Engineer: The target is tRNA threonylcarbamoyladenosine biosynthesis protein TsaE: MKILSKSSDETVRLGEKLGESLRGGEIIALYGDLGGGKTQLTKGLAKGLRIKDNIISPTFVIRRDYRGSALNLLHYDFYRFEVPDQELIESLEEGINPDNVTVIEWAERVEKYLPRDTIKITFHYVSENEREIEVKGVSF

The starting antibody Fv, numbered sequentially along each chain, is: VH: EVQLVESGGGLVQPGGSLRLSCAASGFTYPVKSFHWVRQAPGKGLEWVASINTSGDDPSYADSVKGRFTISADTSKNTAYLQMNSLRAEDTAVYYCARTYLYSLDYWGQGTLVTVSS VL: DIQMTQSPSSLSASVGDRVTITCRASQSDTFFLAWYQQKPGKAPKLLIYSSSHLQSGVPSRFSGSRSGTDFTLTISSLQPEDFATYYCQQLDGDSYTFGQGTKVEIK

The predicted pose of the binder on its target:
């Protein structure tokens, strides 16, 4: 499905609706350029999962884990890696279980490791305050 | 009770057609991905086809491309396998399965397809 | 083209034995490997997902591990109900690939 978002708040609300629909074990791959709204969607996602922590992009540390009352959020950012090492990719696999939701920024870097049923979200620039957000692999 | 129930198997001549169905029931949420996996008598498991119902995104094993078509009716939580130009080597028990956690966590009991003269 | 080579093709064991089954992938970037158990006349049953995670309802005597391209299913103390055929399976892009199976029989 395709959704026009006219503000960061609308992007956060979209993430929140998505997070409320998740059951555990999902991988959510985010695509698009810097400043496209990937971290804003992730903040919404955390709200929908009932996570209280402030979401900070893990660009330099690669991964941050957030504990929720029902589901945990594993937040990856591969911006700085062209070729992730084997241990990092194995950590992605190990994080897949019913208790976790995994969100990946710059998922292009790990595309060949992603399962077919990965939820894919692509941000397309429309204007300074507008993005078209394409969501594949889930309905909500 | 959670179930996947296959139907539509039977005896068919080479070159013939059959349509298999897989009805899902008792799941909390609609099945997002259906798979067909077959097992020839005395042989191992062979993946045949899958469909992601959110994107209507079918995939096929090379051995069945162009002959088999997978489809789904999300309103009925049911997948179908249309099998055309059947060959003797297509003789197998056909299992329906669903994906969870990127593995096949629920399987039906299977339906037998026999292709012989 | 990823190939899964499962070994042994069969084994004989006694109740209480430690049983190890190996699945070797042809490429080092193989992930999301699963293990299934199948009894004669029955559908396969998922045991292990993502190489090492135990499926709900599966006894803790089953475990999975990975070392490089070698994936291992271990049954720490074989029980009478564990005599079955075991398959590994991995996801290869859009398709699933199964090992040829390992039959575990009573000695």
């Amino acid at each position: 499905m395709k959704i026009l978002s006219k503000s960061s708040d609308e992007t956060v609300r979209l993430g929140e609706k998505l997070g409320e629909s998740l059951r555990g074990g999902e991988i959510i791959a985010l695509y698009g350029d810097l400043g496209g709204g990937k971290t804003q969607l992730t903040k919404g996602l955390a709200k929908g999962l009932r996570i209280k922590d402030n979401i900070i992009s893990p660009t330099f540390v690669i991964r941050r884990d957030y504990r929720g009352s029902a589901l945990n959020l594993l937040h990856y950012d591969f911006y700085r890696f062209e070729v992730p090492d084997q241990e990092l990719i194995e950590s992605l696999e190990e994080g897949i279980n019913p208790d976790n939701v995994t969100v990946i920024e710059w998922a292009e870097r790990v595309e060949k490791y992603l399962p077919r049923d990965t939820i894919k979200i692509t941000f397309h620039y429309v204007s300074e305050n507008e993005r078209e957000i394409e969501v594949k692999g889930v309905s909500f | 009770e959670v179930q996947l129930v296959e139907s539509g198997g039977g005896l068919v001549q080479p070159g013939g057609s059959l349509r298999l169905s897989c009805a899902a029931s008792g799941f909390t949420y609609p099945v997002k991905s259906f798979h067909w996996v077959r097992q020839a008598p005395g042989k191992g498991l062979e993946w045949v086809a899958s469909i992601n119902t959110s994107g209507d995104d079918p995939s096929y094993a090379d051995s069945v491309k162009g002959r088999f078509t997978i489809s789904a009716d999300t309103s009925k939580n049911t997948a179908y396998l249309q099998m055309n130009s059947l060959r003797a080597e297509d003789t197998a028990v056909y299992y329906c399965a669903r994906t969870y956690l990127y593995s096949l966590d629920y399987w039906g009991q299977g339906t037998l397809v026999t292709v012989s003269s | 083209d990823i190939q899964m080579t499962q070994s042994p093709s069969s084994l004989s064991a006694s109740v209480g034995d430690r049983v190890t089954i190996t699945c070797r992938a042809s490429q080092s970037d193989t992930f999301f490997l699963a293990w299934y158990q199948q009894k004669p006349g029955k559908a396969p049953k998922l045991l292990i997902y993502s190489s090492s995670h135990l499926q709900s309802g599966v006894p803790s005597r089953f475990s999975g591990s990975r070392s490089g391209t070698d994936f291992t299913l271990t049954i720490s103390s074989l029980q009478p109900e564990d005599f079955a055929t075991y398959y590994c399976q991995q996801l290869d892009g859009d398709s699933y690939t199964f090992g040829q199976g390992t039959k575990v029989e009573i000695k």

Analyst: All structures and effects on binding here are a model's predictions, presumably reasonable guesses but not measurements.

Engineer: Would the light D92→L variant bind the target better or worse than the starting design?

Analyst: Better, by prediction, so the edit is carried forward. The aspartate in CDR-L3 has no steady contact, whereas leucine rests against target Y113, although light L91 loses its contact with target P115. The likely benefit is putting a nonpolar side chain against an aromatic ring.

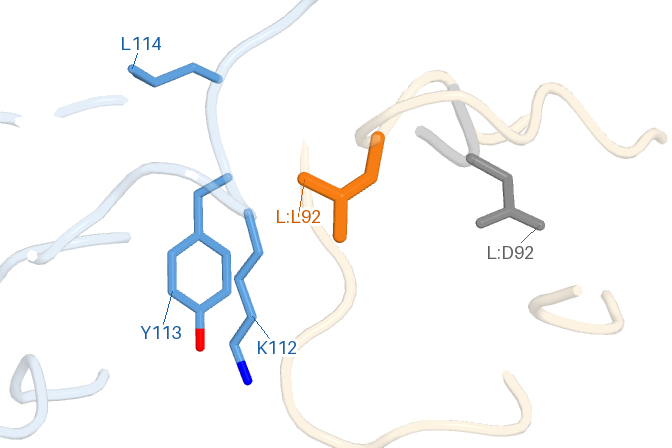
Light D92→L is shown with the old side chain in gray, the new one in orange, and target K112, Y113 and L114 in blue. The close-ups each come from a single predicted structure, whose polar contacts are dashed; the text counts only contacts that most of the models share.

Engineer: Would the binder bind better or worse after light F31→L?

Analyst: Neither, predicted binding is similar, and light F31 stays. This CDR-L1 ring lies against target I89, E90, E93 and Y113, and leucine keeps all but E90. Other contacts come and go, but a smaller hydrophobic side chain seems adequate for this helical surface.

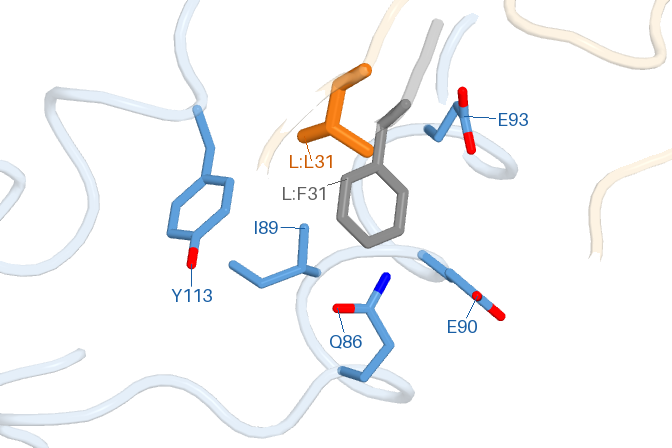
Light F31→L is shown with target I89, E90, E93 and Y113.

Engineer: How's binding affected by heavy S50→I, heavy Y100→L and light L92→F?

Analyst: Negatively, in the prediction, so none is kept. Heavy I50 leans on target R116, which serine only grazes, and light F92 reaches target K112 as well as Y113. Heavy L100 loses the tyrosine's faint contact with target G24 and P98. These contacts don't explain the decline or single out an edit.

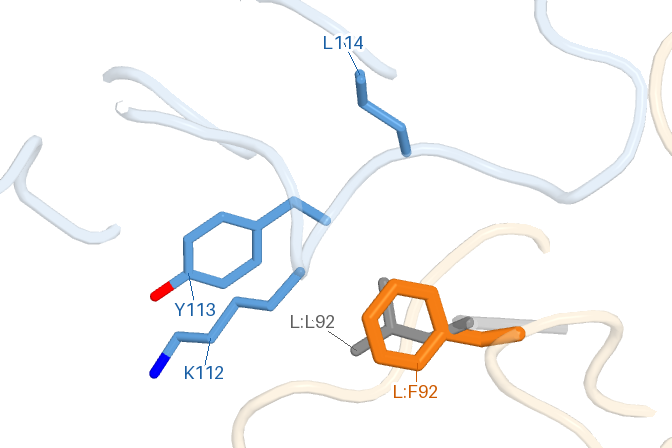
Light L92→F is shown with target K112, Y113 and L114.

Engineer: Is the heavy L101→F variant a stronger binder than the best design so far?

Analyst: No, it is predicted to be far weaker, and leucine stays. Either residue at this CDR-H3 position sits against target loop residues G25, N97 and P98, so the contacts alone don't account for the loss. Perhaps the larger, flat ring fits there less well than a branched side chain.

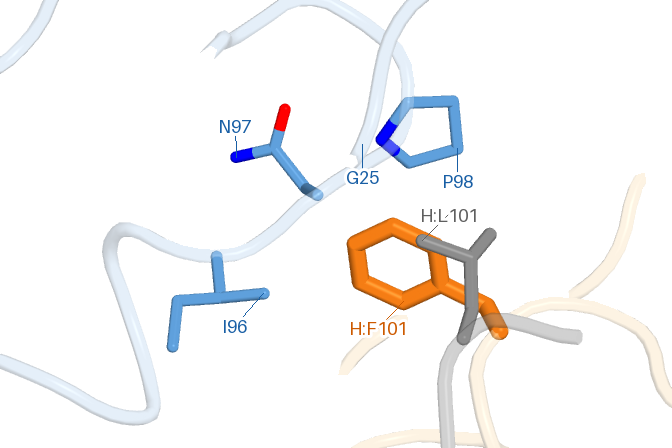
Heavy L101→F is shown with target G25, I96, N97 and P98.

Engineer: Would the variant with heavy Y102→R and light F32→A bind better or worse than the best design so far?

Analyst: Far worse, as modelled, and both edits are dropped. Beforehand, heavy Y102 covers target I27, I96 and P115, while light F32 contacts target E93 and hydrogen-bonds to it through the backbone. The variant cannot be placed reliably on the target, so its contacts are unknown. Removing both rings around a hydrophobic patch is a plausible cause.

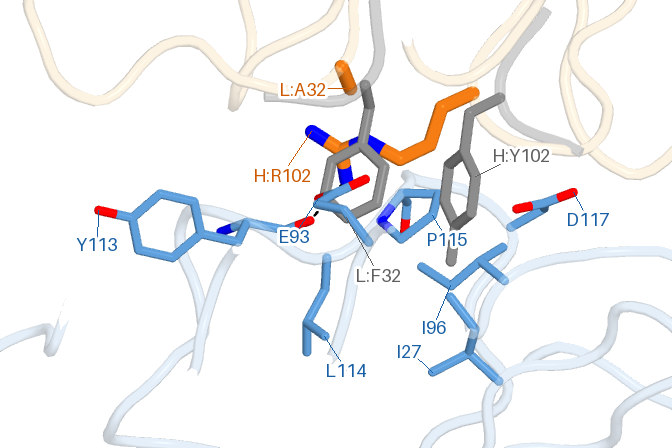
Heavy Y102→R and light F32→A are shown with target I27, E93, I96 and P115.

Engineer: Would the binder bind better or worse after heavy Y29→D, heavy Y102→G and light F32→W?

Analyst: Worse, the prediction suggests, so this set is left behind. Heavy D29 forms a salt bridge with target R23 in place of tyrosine's hydrogen bond and packing. Light W32 keeps target E93 and adds I96, Y113 and P115. Heavy G102, however, gives up target I27 and I96 and only brushes P115 and D117. That loss, or glycine's flexibility, may outweigh the added contacts.

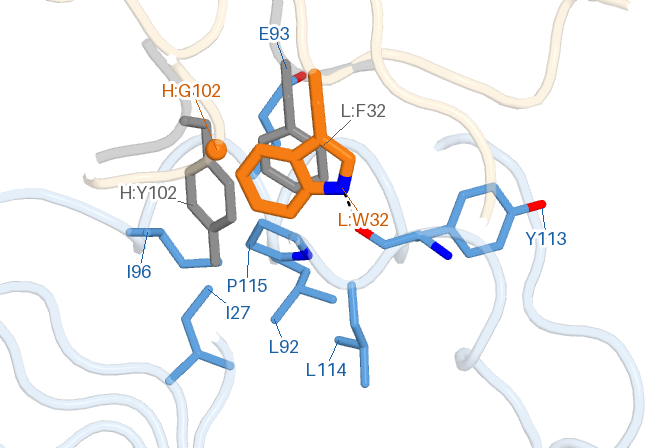
Light F32→W and heavy Y102→G are shown with target I27, E93, I96, Y113 and P115.

Engineer: How's binding affected by heavy I51→V, heavy P58→L and light F31→K?

Analyst: It is predicted to suffer, and none is kept. Heavy position 51 has no steady contact either way, and heavy L58 gains a backbone hydrogen bond to target R116, which proline hardly meets. Light K31 retains target I89 but loses the ring's contacts with E90, E93 and Y113. That lost coverage is a reasonable suspect, though the edit isn't isolated.

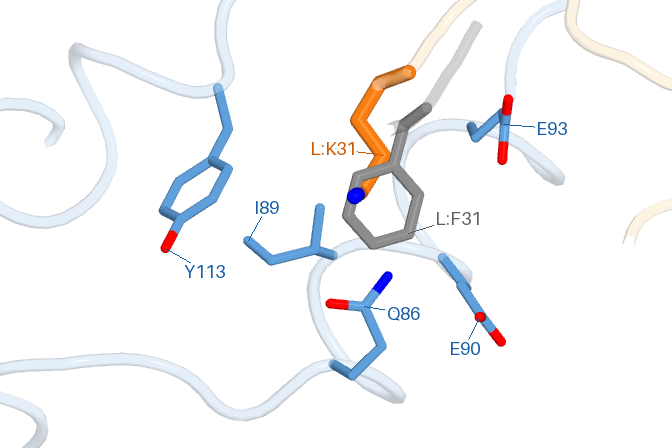
Light F31→K is shown with target I89, E90, E93 and Y113.

Engineer: Is the heavy S54→R variant a stronger binder than the best design so far?

Analyst: No, weaker by prediction, so serine stays. In CDR-H2 it sits against target G137, whereas arginine only skims G137 and V138. Some light chain contacts appear, but a long, charged side chain seems poorly suited to this close approach to the target's loop.

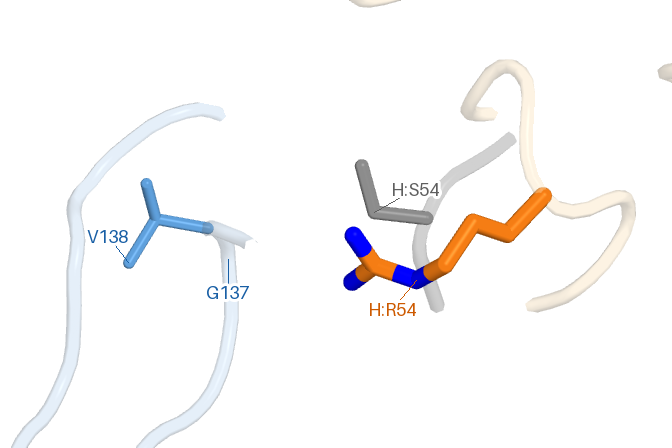
Heavy S54→R is shown with target G137 and V138, with the old binder laid onto the new pose.

Engineer: Would the variant with heavy S50→E, light F31→N and light L92→I bind better or worse than the best design so far?

Analyst: Far worse, as computed, and it is discarded. Before the edits, heavy S50 grazes target R116, light F31 covers target I89, E90, E93 and Y113, and light L92 also meets Y113. No trustworthy arrangement emerges afterward. A polar asparagine and a differently branched isoleucine might disrupt packing around target Y113, but the glutamate could also contribute.

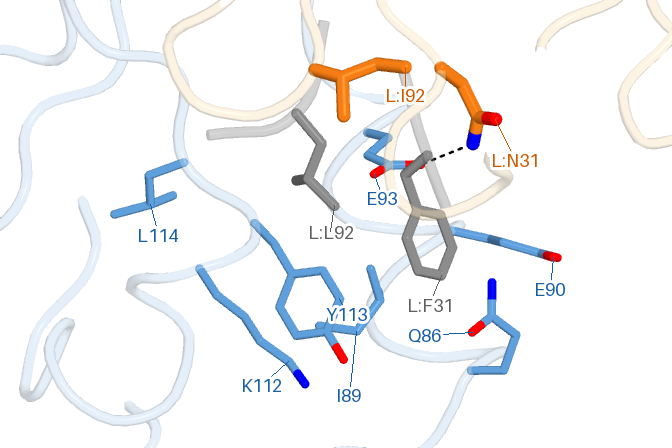
Light F31→N and light L92→I are shown with target I89, E90, E93 and Y113.

Engineer: Would the binder bind better or worse after heavy Y102→T?

Analyst: Neither, it is expected to be similar, and tyrosine stays. Threonine keeps target P115 but loses I27 and I96, while light F32 picks up I96 and may compensate. So the tyrosine ring appears dispensable here, and its absence alone probably doesn't explain the arginine and glycine variants.

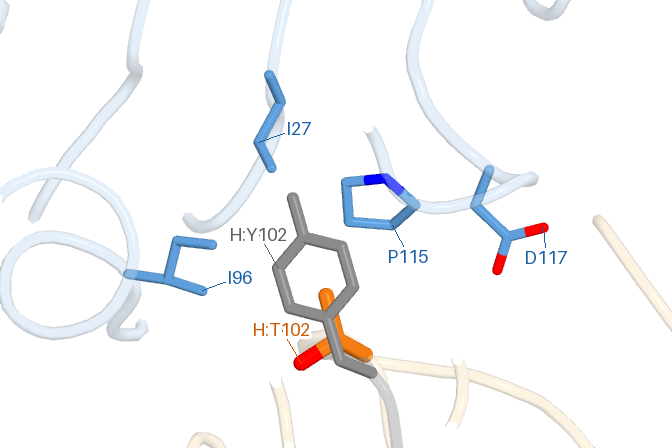
Heavy Y102→T is shown with target I27, I96, P115 and D117.

Engineer: How's binding affected by heavy Y29→W, heavy S59→Q and light H53→F?

Analyst: Negatively, as modelled, so these are dropped. Heavy W29 still lies against target R23 but lacks tyrosine's hydrogen bond. Heavy Q59 meets target R116 more fully than serine, while heavy D57 loses its backbone bond to that arginine. In CDR-L2, light F53 touches target E94 and N97 but cannot make histidine's bond to the E94 backbone. Trading hydrogen bonds for packing may be the shared cost.

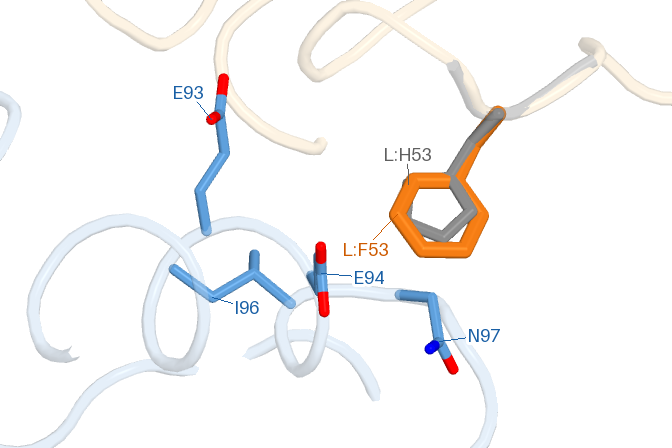
Light H53→F is shown with target E93, E94, I96 and N97.

Engineer: Is the variant with heavy Y29→D alone a stronger binder than the best design so far?

Analyst: Yes, it is predicted to be stronger, and the edit joins light L92. This CDR-H1 position stays against target R23, with a salt bridge replacing tyrosine's hydrogen bond. Charge pairing probably explains the gain, despite heavy S54 losing contact with target G137. The earlier setback with this aspartate therefore likely involves its companion edits.

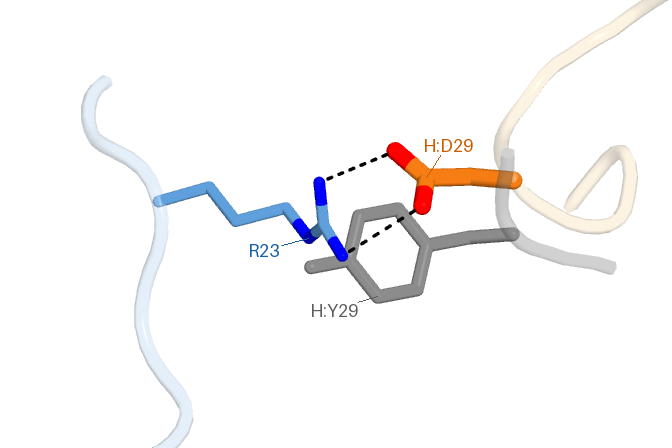
Heavy Y29→D is shown with target R23.

Engineer: Would the variant with heavy G55→D and light F32→W bind better or worse than the best design so far?

Analyst: Better, by prediction, and both are carried forward. Heavy G55 has no steady contact, while aspartate lies against target K136 and hydrogen-bonds to the G137 backbone. Light F32 by now only grazes target E93 and I96. Tryptophan spreads over target I27, E93, I96 and P115, bonds through its backbone to E93, and hydrogen-bonds to the Y113 backbone. Either the broader ring or the acid beside a lysine could be responsible, or both.

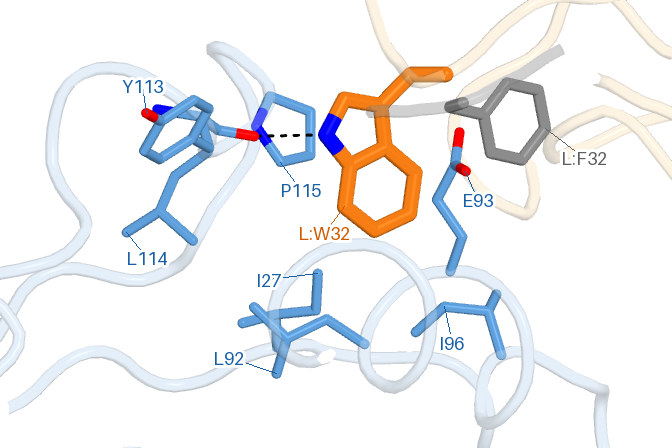
Light F32→W is shown with target I27, E93, I96, Y113 and P115.

Engineer: Would the binder bind better or worse after heavy D55→E, light Y49→R and light S50→L?

Analyst: Far worse, according to the prediction, so none is kept. Heavy E55 preserves the aspartate's contacts. Light Y49, a framework residue, rests on target I96, which arginine scarcely reaches. Light L50 presses on target E93 and I96, which serine only brushes, and light W32 loses its backbone bond to E93. Added bulk and charge around target I96 may unsettle the patch, but the blame can't be divided.

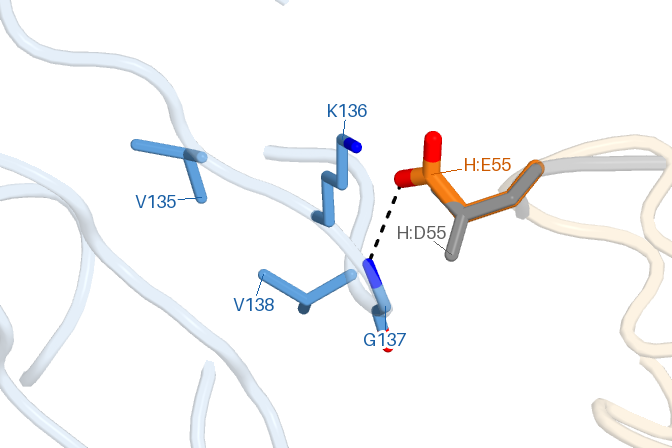
Heavy D55→E is shown with target K136, G137 and V138.

Engineer: How's binding affected by heavy N52→I, light H53→K and light S95→P?

Analyst: Positively, as computed, and all are kept. Heavy I52 exchanges a hydrogen bond to target D117 for packing against it. Light K53 keeps histidine's bonds to the target E94 and I96 backbones, loses that to E93, and adds packing against I96. Light position 95 has no steady contact either way.

Elsewhere, heavy K32 gains a salt bridge with target E26, heavy S54 bonds to the target V138 backbone, and light L92 pairs backbones with target R116, while some other contacts lapse. Lysine may suit its acidic surroundings and proline may stiffen CDR-L3, but no edit earns the credit alone.

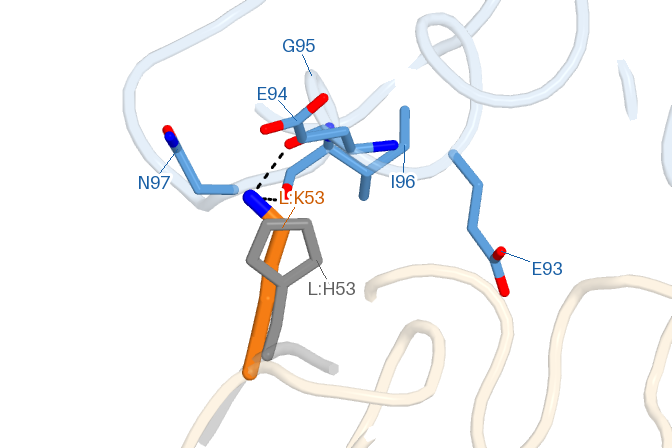
Light H53→K is shown with target E93, E94 and I96.

Engineer: Is the heavy T99→K variant a stronger binder than the best design so far?

Analyst: No, it is modelled as weaker, so threonine stays. It hardly contacts target D117, whereas lysine forms a salt bridge there. However, heavy K32 loses its bridge to target E26, heavy L101 loses target I96, and light F31 loses target E90. Accommodating lysine in CDR-H3 may cost more than the new charge pair returns.

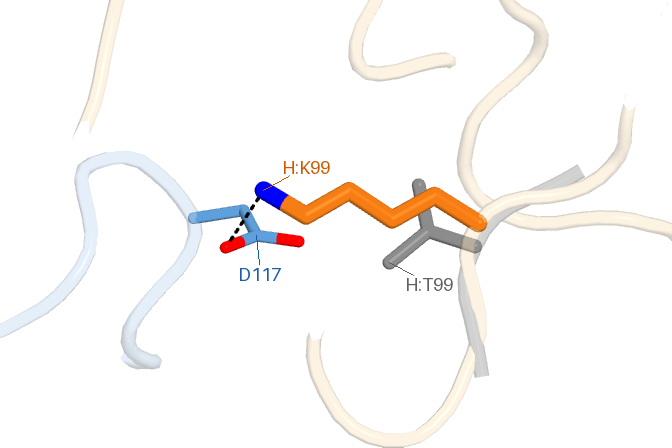
Heavy T99→K is shown with target D117.

Engineer: Which design is best overall?

Analyst: The one carrying heavy Y29→D, N52→I and G55→D with light F32→W, H53→K, D92→L and S95→P. It is predicted to bind far better than the start, with a confidently modelled interface.

Its sequence is: VH: EVQLVESGGGLVQPGGSLRLSCAASGFTDPVKSFHWVRQAPGKGLEWVASIITSDDDPSYADSVKGRFTISADTSKNTAYLQMNSLRAEDTAVYYCARTYLYSLDYWGQGTLVTVSS VL: DIQMTQSPSSLSASVGDRVTITCRASQSDTFWLAWYQQKPGKAPKLLIYSSSKLQSGVPSRFSGSRSGTDFTLTISSLQPEDFATYYCQQLLGDPYTFGQGTKVEIK

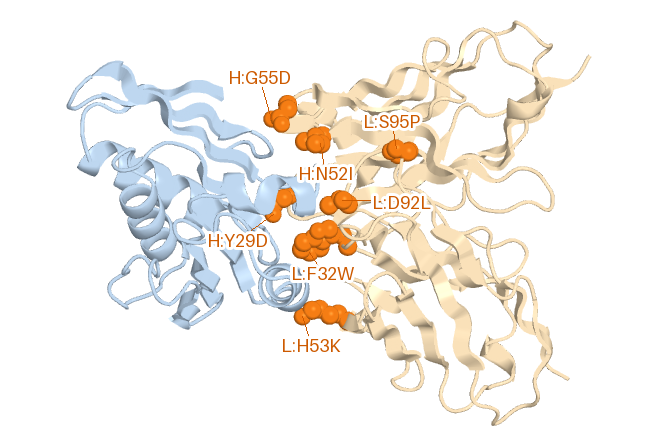
The whole final complex is shown with the target in pale blue, the binder in pale orange, and side chains that differ from the start as orange spheres.

Engineer: What does this target want from a binder?

Analyst: The predictions favor hydrophobic cover over target I27, I89, I96, Y113 and P115. Leucine at light 92 helps on its own, and tryptophan at light 32 belongs to a favorable pair of edits. Light 31 accepts phenylalanine or leucine, heavy 102 accepts tyrosine or threonine, and heavy 101 strongly prefers leucine to phenylalanine.

Around that patch they favor complementary charges, most clearly aspartate at heavy 29 against target R23. Heavy D57 and light D94 pair with target R116, heavy K32 with target E26, and light R66 with target E93. Polar residues at heavy 54, heavy 55 and light 53 hydrogen-bond to the target's backbone.

They disfavor arginine at heavy 54 and lysine at heavy 99, even though the latter adds a salt bridge. With less certainty, because the edits come in groups, they also argue against polar residues at light 31, stripping the rings from heavy 102 and light 32 together, and putting charge and bulk at light 49 and 50.